The target is a treble clef zinc finger domain-containing protein from Bacillus pseudomycoides.

Target sequence, possibly one domain of the protein: MKKSFYDWCIENNKEHFLAEWDHEQNEDLEIKEIGYGSNKNAWWIGRCNHQWISTIKNRVRGNGCPICYEANGRKIAQILFYEMKIISQSKSLFY

Starting nanobody, numbered sequentially like the target: QVQLQESGGGSVQAGGSLRLSCVASGSISSILLMDWYRQAPGKQRELVAGINIRGNTTYGDFVKGRFTISRDNAKNTVYLQMDSLKPEDTAVYYCAAVAEDDSGPVRNYWGHGTQVTVSS

Here is the predicted structure of the unmutated complex.
Amino acid sequence: MKKSFYDWCIENNKEHFLAEWDHEQNEDLEIKEIGYGSNKNAWWIGRCNHQWISTIKNRVRGNGCPICYEANGRKIAQILFYEMKIISQSKSLFY
Amino acid sequence: QVQLQESGGGSVQAGGSLRLSCVASGSISSILLMDWYRQAPGKQRELVAGINIRGNTTYGDFVKGRFTISRDNAKNTVYLQMDSLKPEDTAVYYCAAVAEDDSGPVRNYWGHGTQVTVSS
Repeated sequence: MKKSFYDWCIENNKEHFLAEWDHEQNEDLEIKEIGYGSNKNAWWIGRCNHQWISTIKNRVRGNGCPICYEANGRKIAQILFYEMKIISQSKSLFY
Repeated sequence: QVQLQESGGGSVQAGGSLRLSCVASGSISSILLMDWYRQAPGKQRELVAGINIRGNTTYGDFVKGRFTISRDNAKNTVYLQMDSLKPEDTAVYYCAAVAEDDSGPVRNYWGHGTQVTVSS
């Protein structure tokens, strides 16, 4: 994969994925250098006002906000908050 | 740094029309996406419309063909033509942009909002 997530979004009319990028939570990721097929997790804030975590590859493949795809948003939101807390505590495990 | 300023809000009777404008200014390298959001008191902010650098548009489901977003790249301005207005369209309307300034990374920018009030 030679193309960055940033460049891929521009070339594919997916600039709204750039709007969803949580710049504060993703400060250790470089949006202009990370590949659009990357398996690294990133934080997203959707136009739906939900937050979630998923890989860049999953977002590029069309997998969006899990809360909007599920009828039970409360259950999904609790799971996502728990997973994000665990990932924040173990950021060093990415290397 | 990018600044966004909305204008064109006001009061109108149901069935009427308004045209909102949002002007982007400041140290702008590129504006990748410009959106309109709205927020009524006690409600969550919701997407009304968006337009990217190539002119591709997106609309919220509630719009149902009543609103049209357009862009004048020469003026760094986006417009929202609102027709067939309903009382439930009453809200503060915000301009938002995904933009790259001359010296910084890409960021989200927000305007201060303009009030739209639709009377029955």

The structures and effects described here are a model's predictions, and none has been checked by experiment.

The first variant was N56G, in the binder's CDR2, where the asparagine hydrogen-bonded to the target's N13. With N56G, the binder was predicted to hold the target about as firmly. Glycine made no lasting contact, so that bond seemed dispensable. The starting design remained the template, the best design so far and the basis for each new variant.

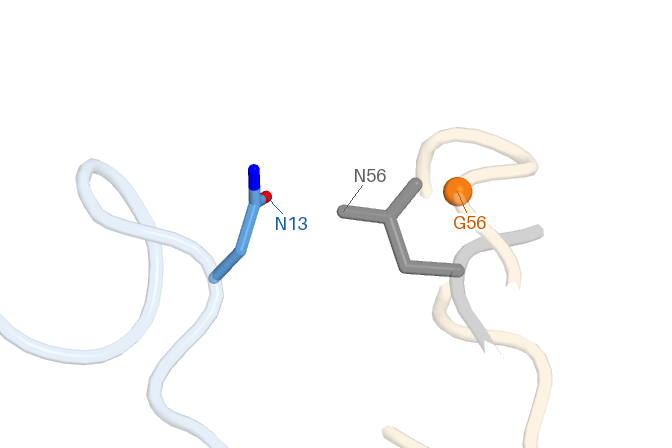
N56G beside the target's N13, with the old side chain in gray, the new one in orange and target residues in blue. The close-ups each come from a single predicted structure, whose polar contacts are dashed; only those that persist from model to model count as bonds in the text.

L32F in CDR1 came with V106L in CDR3. The binder's L32 lay against the target's Y6, I10 and E15, and V106 also rested on Y6. The prediction was a worse binder. No reliable pose emerged; the larger side chains may have crowded the surface around Y6, though neither could be blamed alone.

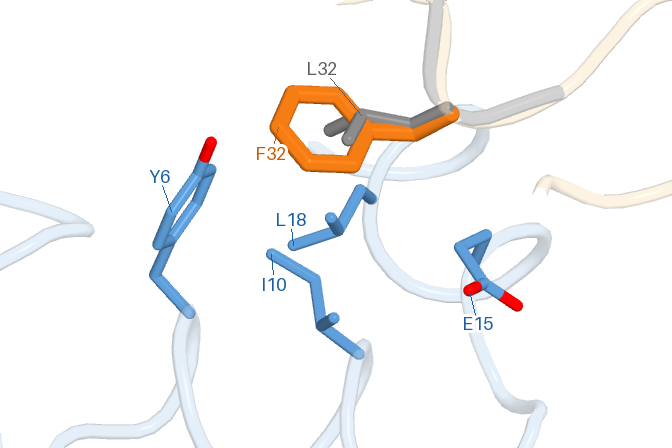
L32F overlaid on the template's pose, with the target's Y6, I10, E15 and L18.

D35G in CDR1 and V98P in CDR3 replaced an aspartate that formed a salt bridge with the target's R47 and a valine that sat on its A19. The computed verdict was a loss. The model could not place this binder with confidence. Losing the charge pair or constraining the backbone with proline could each have been responsible.

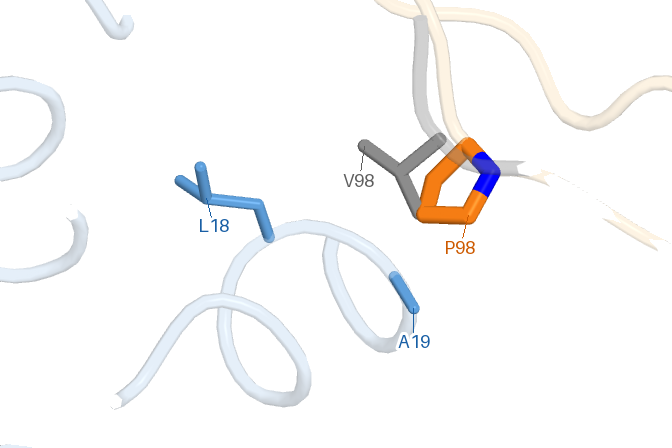
V98P overlaid on the template's pose, near the target's L18 and A19.

N56S returned to the asparagine bonded to the target's N13. With serine there, the modelled binder held on about as firmly. The shorter side chain only grazed N13, while framework residue R45 gained a hydrogen bond to the target's N49. As with glycine, the asparagine was apparently not missed.

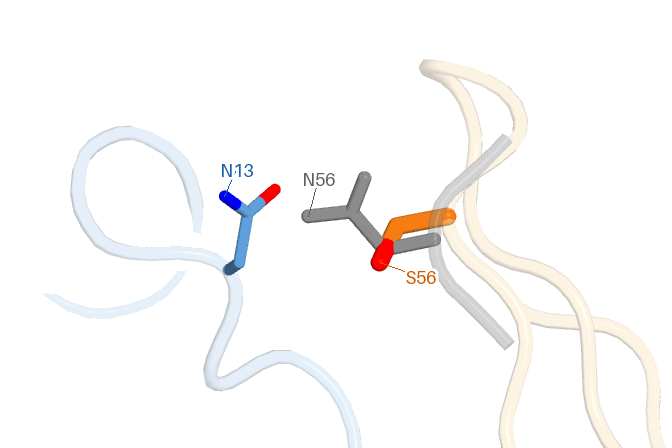
N56S next to the target's N13.

V98A and D102N, both in CDR3, changed the valine on the target's A19 and an aspartate with no stable contact. The forecast was little change in binding. Alanine just brushed the target's A19 and R47, and N102 stayed unengaged, suggesting that valine's full bulk was not essential.

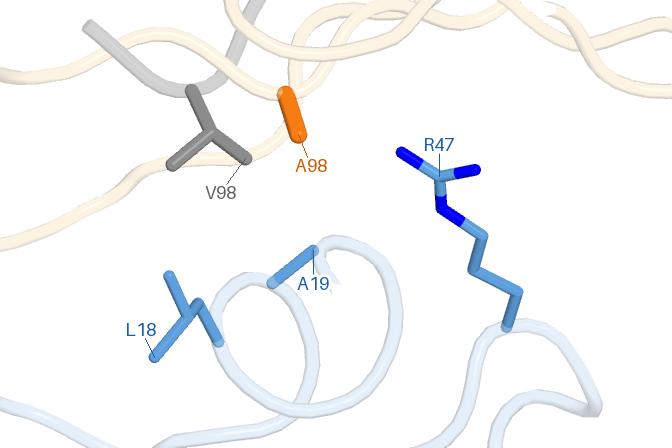
V98A with the target's L18, A19 and R47.

D35E lengthened the acid paired with the target's R47, while R107H replaced a CDR3 arginine that skimmed its H23. The computed verdict was a gain, and this variant became the template. E35 traded the salt bridge for a hydrogen bond to the target's H16, H107 lightly touched A19, and the binder's R54 settled against E11. Glutamate's extra reach may have helped, but the two substitutions were never tested apart.

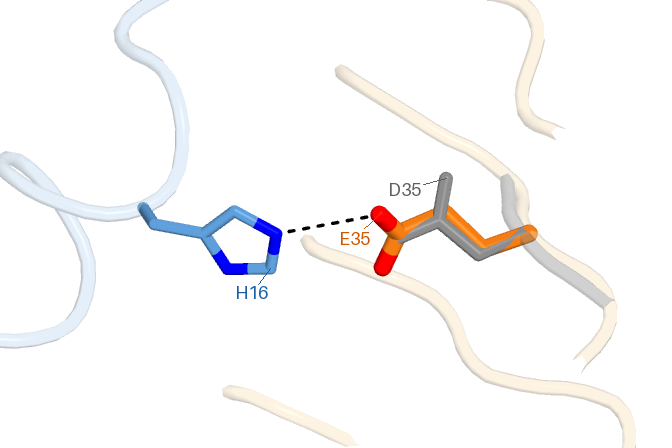
D35E near the target's H16, with the old binder overlaid on the new pose.

L33R put a positive charge in CDR1, where leucine lay against the target's E15 and H16. The binder was predicted to grip about as firmly as before. Arginine formed a salt bridge with E15, but contacts elsewhere were lost, including the bond from the binder's E35 to H16. The changes may have cancelled out, and leucine stayed.

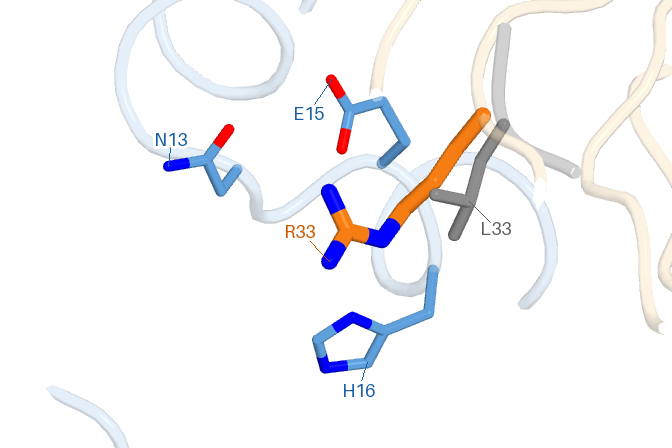
L33R among the target's N13, E15 and H16.

P105T replaced a CDR3 proline that leaned on the target's H23. The model saw no real change in binding. Threonine leaned on the same histidine, so the contact did not seem to need proline's ring.

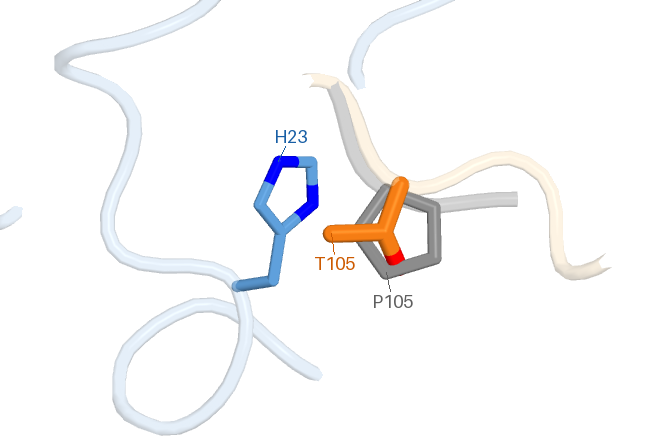
P105T beside the target's H23.

L32G and E100Q altered two sites at once. The binder's L32 covered the target's I10 and E15, while E100, in CDR3, hydrogen-bonded to Y6 and formed a salt bridge with K32. The predicted verdict was a heavy loss. No dependable pose remained. Removing both a hydrophobic side chain and a charge plausibly cost too much, though their shares are unknown.

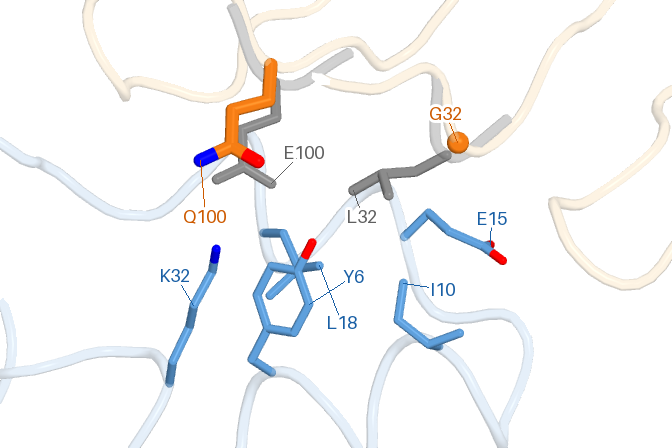
L32G and E100Q overlaid on the template's pose, with the target's Y6, I10, E15, L18 and K32.

N56G was tried again on the newer template, where the asparagine still bonded to the target's N13. The modelled hold was about as firm. Glycine again made no persistent contact, supporting the idea that this side chain added little.

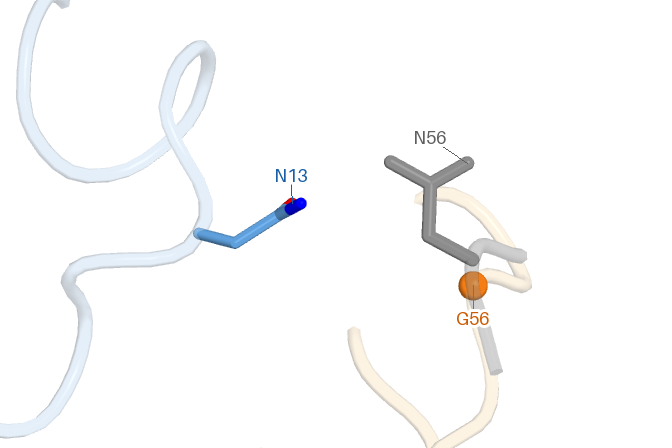
N56G in the newer template, beside the target's N13.

P105R swapped the proline on the target's H23 for a long, positive side chain. The prediction was a far better binder, which became the template. Arginine kept the H23 contact, and bonds appeared elsewhere: the binder's E35 and N108 engaged the target's R47, and R54 bonded to N13. Since threonine had changed little, merely removing proline was an unlikely explanation. Attraction to the target's nearby E24 and E27 may have helped, although no salt bridge to them was seen at this stage.

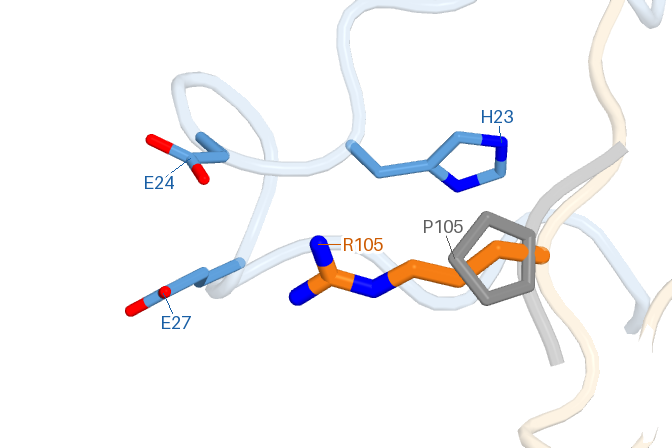
P105R with the target's H23, E24 and E27.

S29F placed an aromatic ring in CDR1, where serine had no regular contact with the target. The computed verdict was neutral. Phenylalanine found no partner either, probably because it was too far from the target.

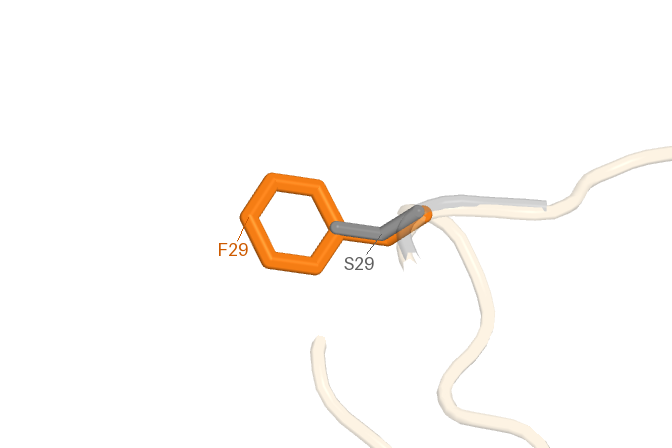
S29F, with no target residue close enough to be drawn.

V106Y enlarged a valine that now nestled against the target's L18 and A19, with its backbone hydrogen-bonded to H23. With tyrosine, the binder was predicted to hold much less firmly. The ring touched the target's Y6, L18, A19 and H23, but the pose shifted. The binder's L33 and E35 lost H16, and L32 lost I10. The ring was probably too large to fit without displacing the rest.

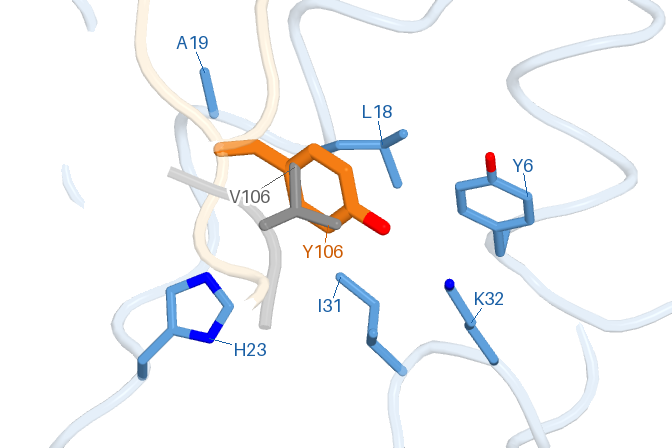
V106Y among the target's Y6, L18, A19, H23, I31 and K32.

V106R put a charge in place of that same valine on the target's L18 and A19. The result was a far worse predicted binder. The model found no convincing pose, consistent with a snug, largely hydrophobic site that accommodates long side chains poorly.

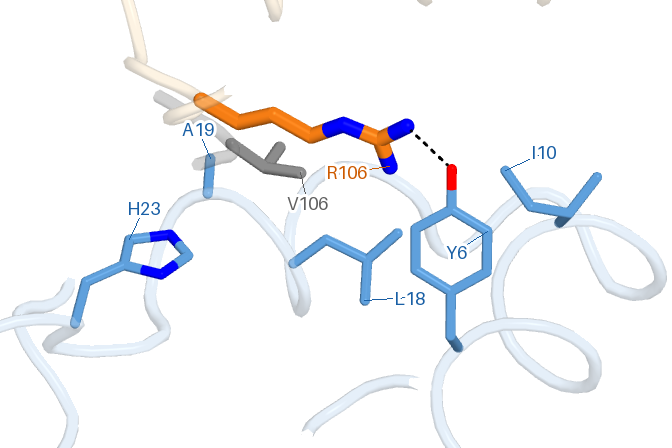
V106R with the target's Y6, I10, L18, A19 and H23.

N108L replaced a CDR3 asparagine that hydrogen-bonded to the target's R47. The computed verdict was a gain, and this became the template. Leucine lay against the target's H16 and R47, and the binder's E35 also pressed onto H16, though it lost its salt bridge to R47. Covering the histidine ring and the arginine's hydrocarbon stem was apparently worth more than those polar bonds.

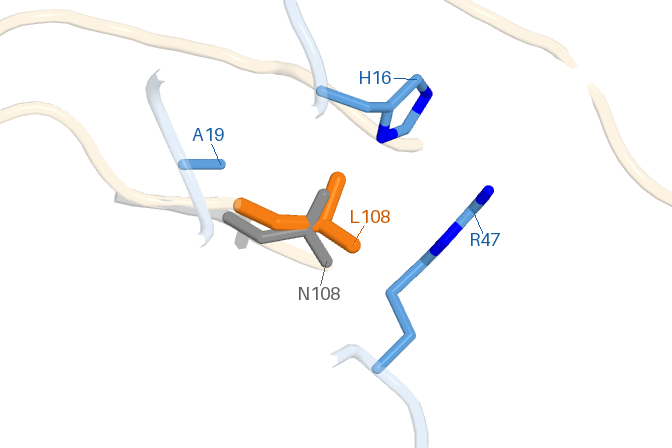
N108L with the target's H16, A19 and R47.

R54S shortened a CDR2 arginine that rested on the target's E11 and hydrogen-bonded to N13 and the backbone of I10 and E11. The binder was expected to hold about as firmly. Serine kept none of these contacts, and the structure did not explain why that cost so little. Arginine stayed in the template.

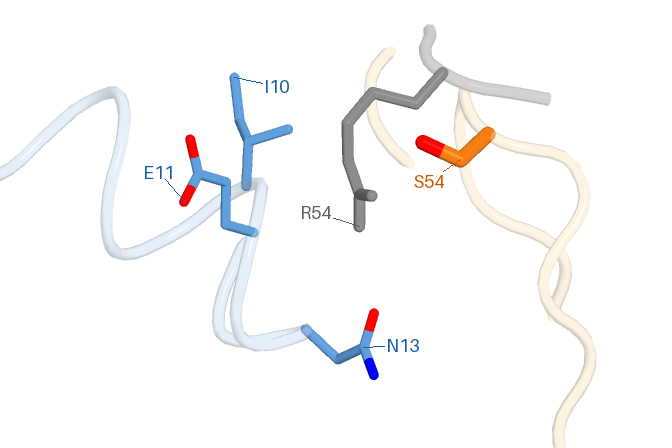
R54S near the target's I10, E11 and N13.

E100L and V106T changed the glutamate bonded to the target's Y6 and K32 and the valine against its L18. The prediction was a far worse binder. Threonine kept the valine's contacts and added hydrogen bonds to H23 and the backbone of L18. Leucine, however, scarcely reached Y6 and lost the salt bridge, while the binder's V98 and L108 came off H16. The missing glutamate was the likelier cause, but a penalty for polarity at 106 could not be excluded.

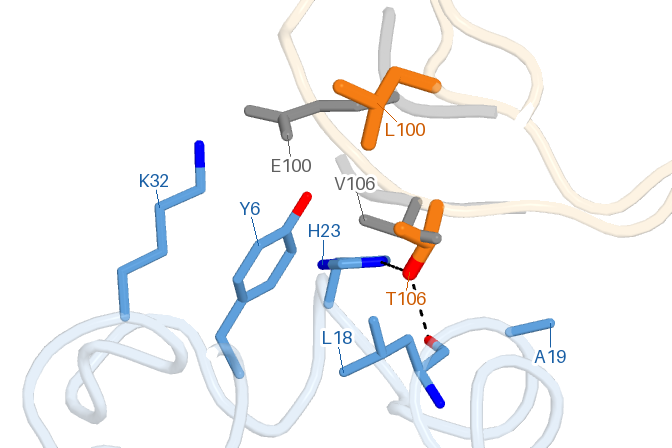
E100L and V106T with the target's Y6, L18, A19, H23 and K32.

G104D and V106P replaced a CDR3 glycine that glanced off the target's H23 and the valine on its L18. The computed verdict was a loss. Proline preserved the L18 contact and the backbone bond to H23, while aspartate only grazed the target's K32. The contacts offered no clear explanation, although either substitution could have restricted the loop's shape.

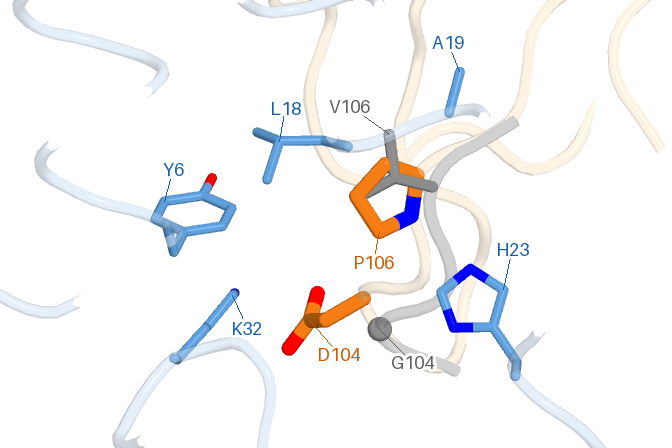
G104D and V106P with the target's Y6, L18, A19, H23 and K32.

The best design overall carried D35E, P105R, R107H and N108L. It was predicted to bind far better than the starting nanobody, with a confidently modelled interface in which its R105 formed a salt bridge with the target's E24.

Final sequence: QVQLQESGGGSVQAGGSLRLSCVASGSISSILLMEWYRQAPGKQRELVAGINIRGNTTYGDFVKGRFTISRDNAKNTVYLQMDSLKPEDTAVYYCAAVAEDDSGRVHLYWGHGTQVTVSS

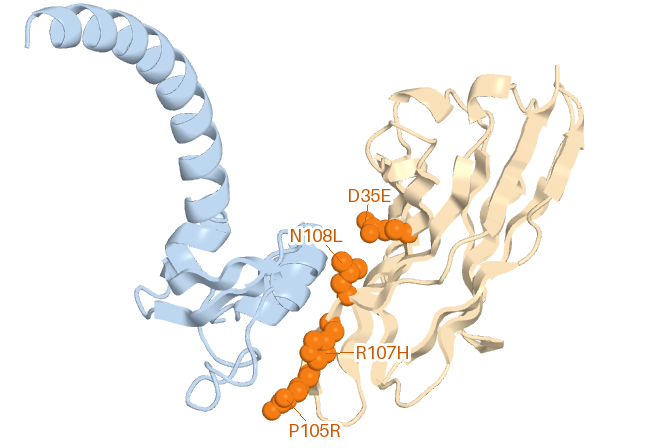
The final complex, with the target in pale blue, the binder in pale orange and the substituted side chains as orange spheres.

Against this target, the predictions favor an interface led by CDR3. They support arginine at binder position 105, beside the target's H23 and E24; a compact valine at 106, against L18; and leucine at 108, over H16 and R47. They also favor keeping glutamate at 100 for the target's Y6 and K32, leucine at 32 against E15, and glutamate at 35 for H16, although these three positions were only changed alongside others.

Binder positions 29, 33, 54 and 56 tolerated the substitutions tried, as did alanine at 98 with asparagine at 102, so a visible hydrogen bond was no proof of importance. Above all, the predictions argue against bulky side chains at 106, and they advise caution about removing the negative charge at 100 or resizing the leucine at 32.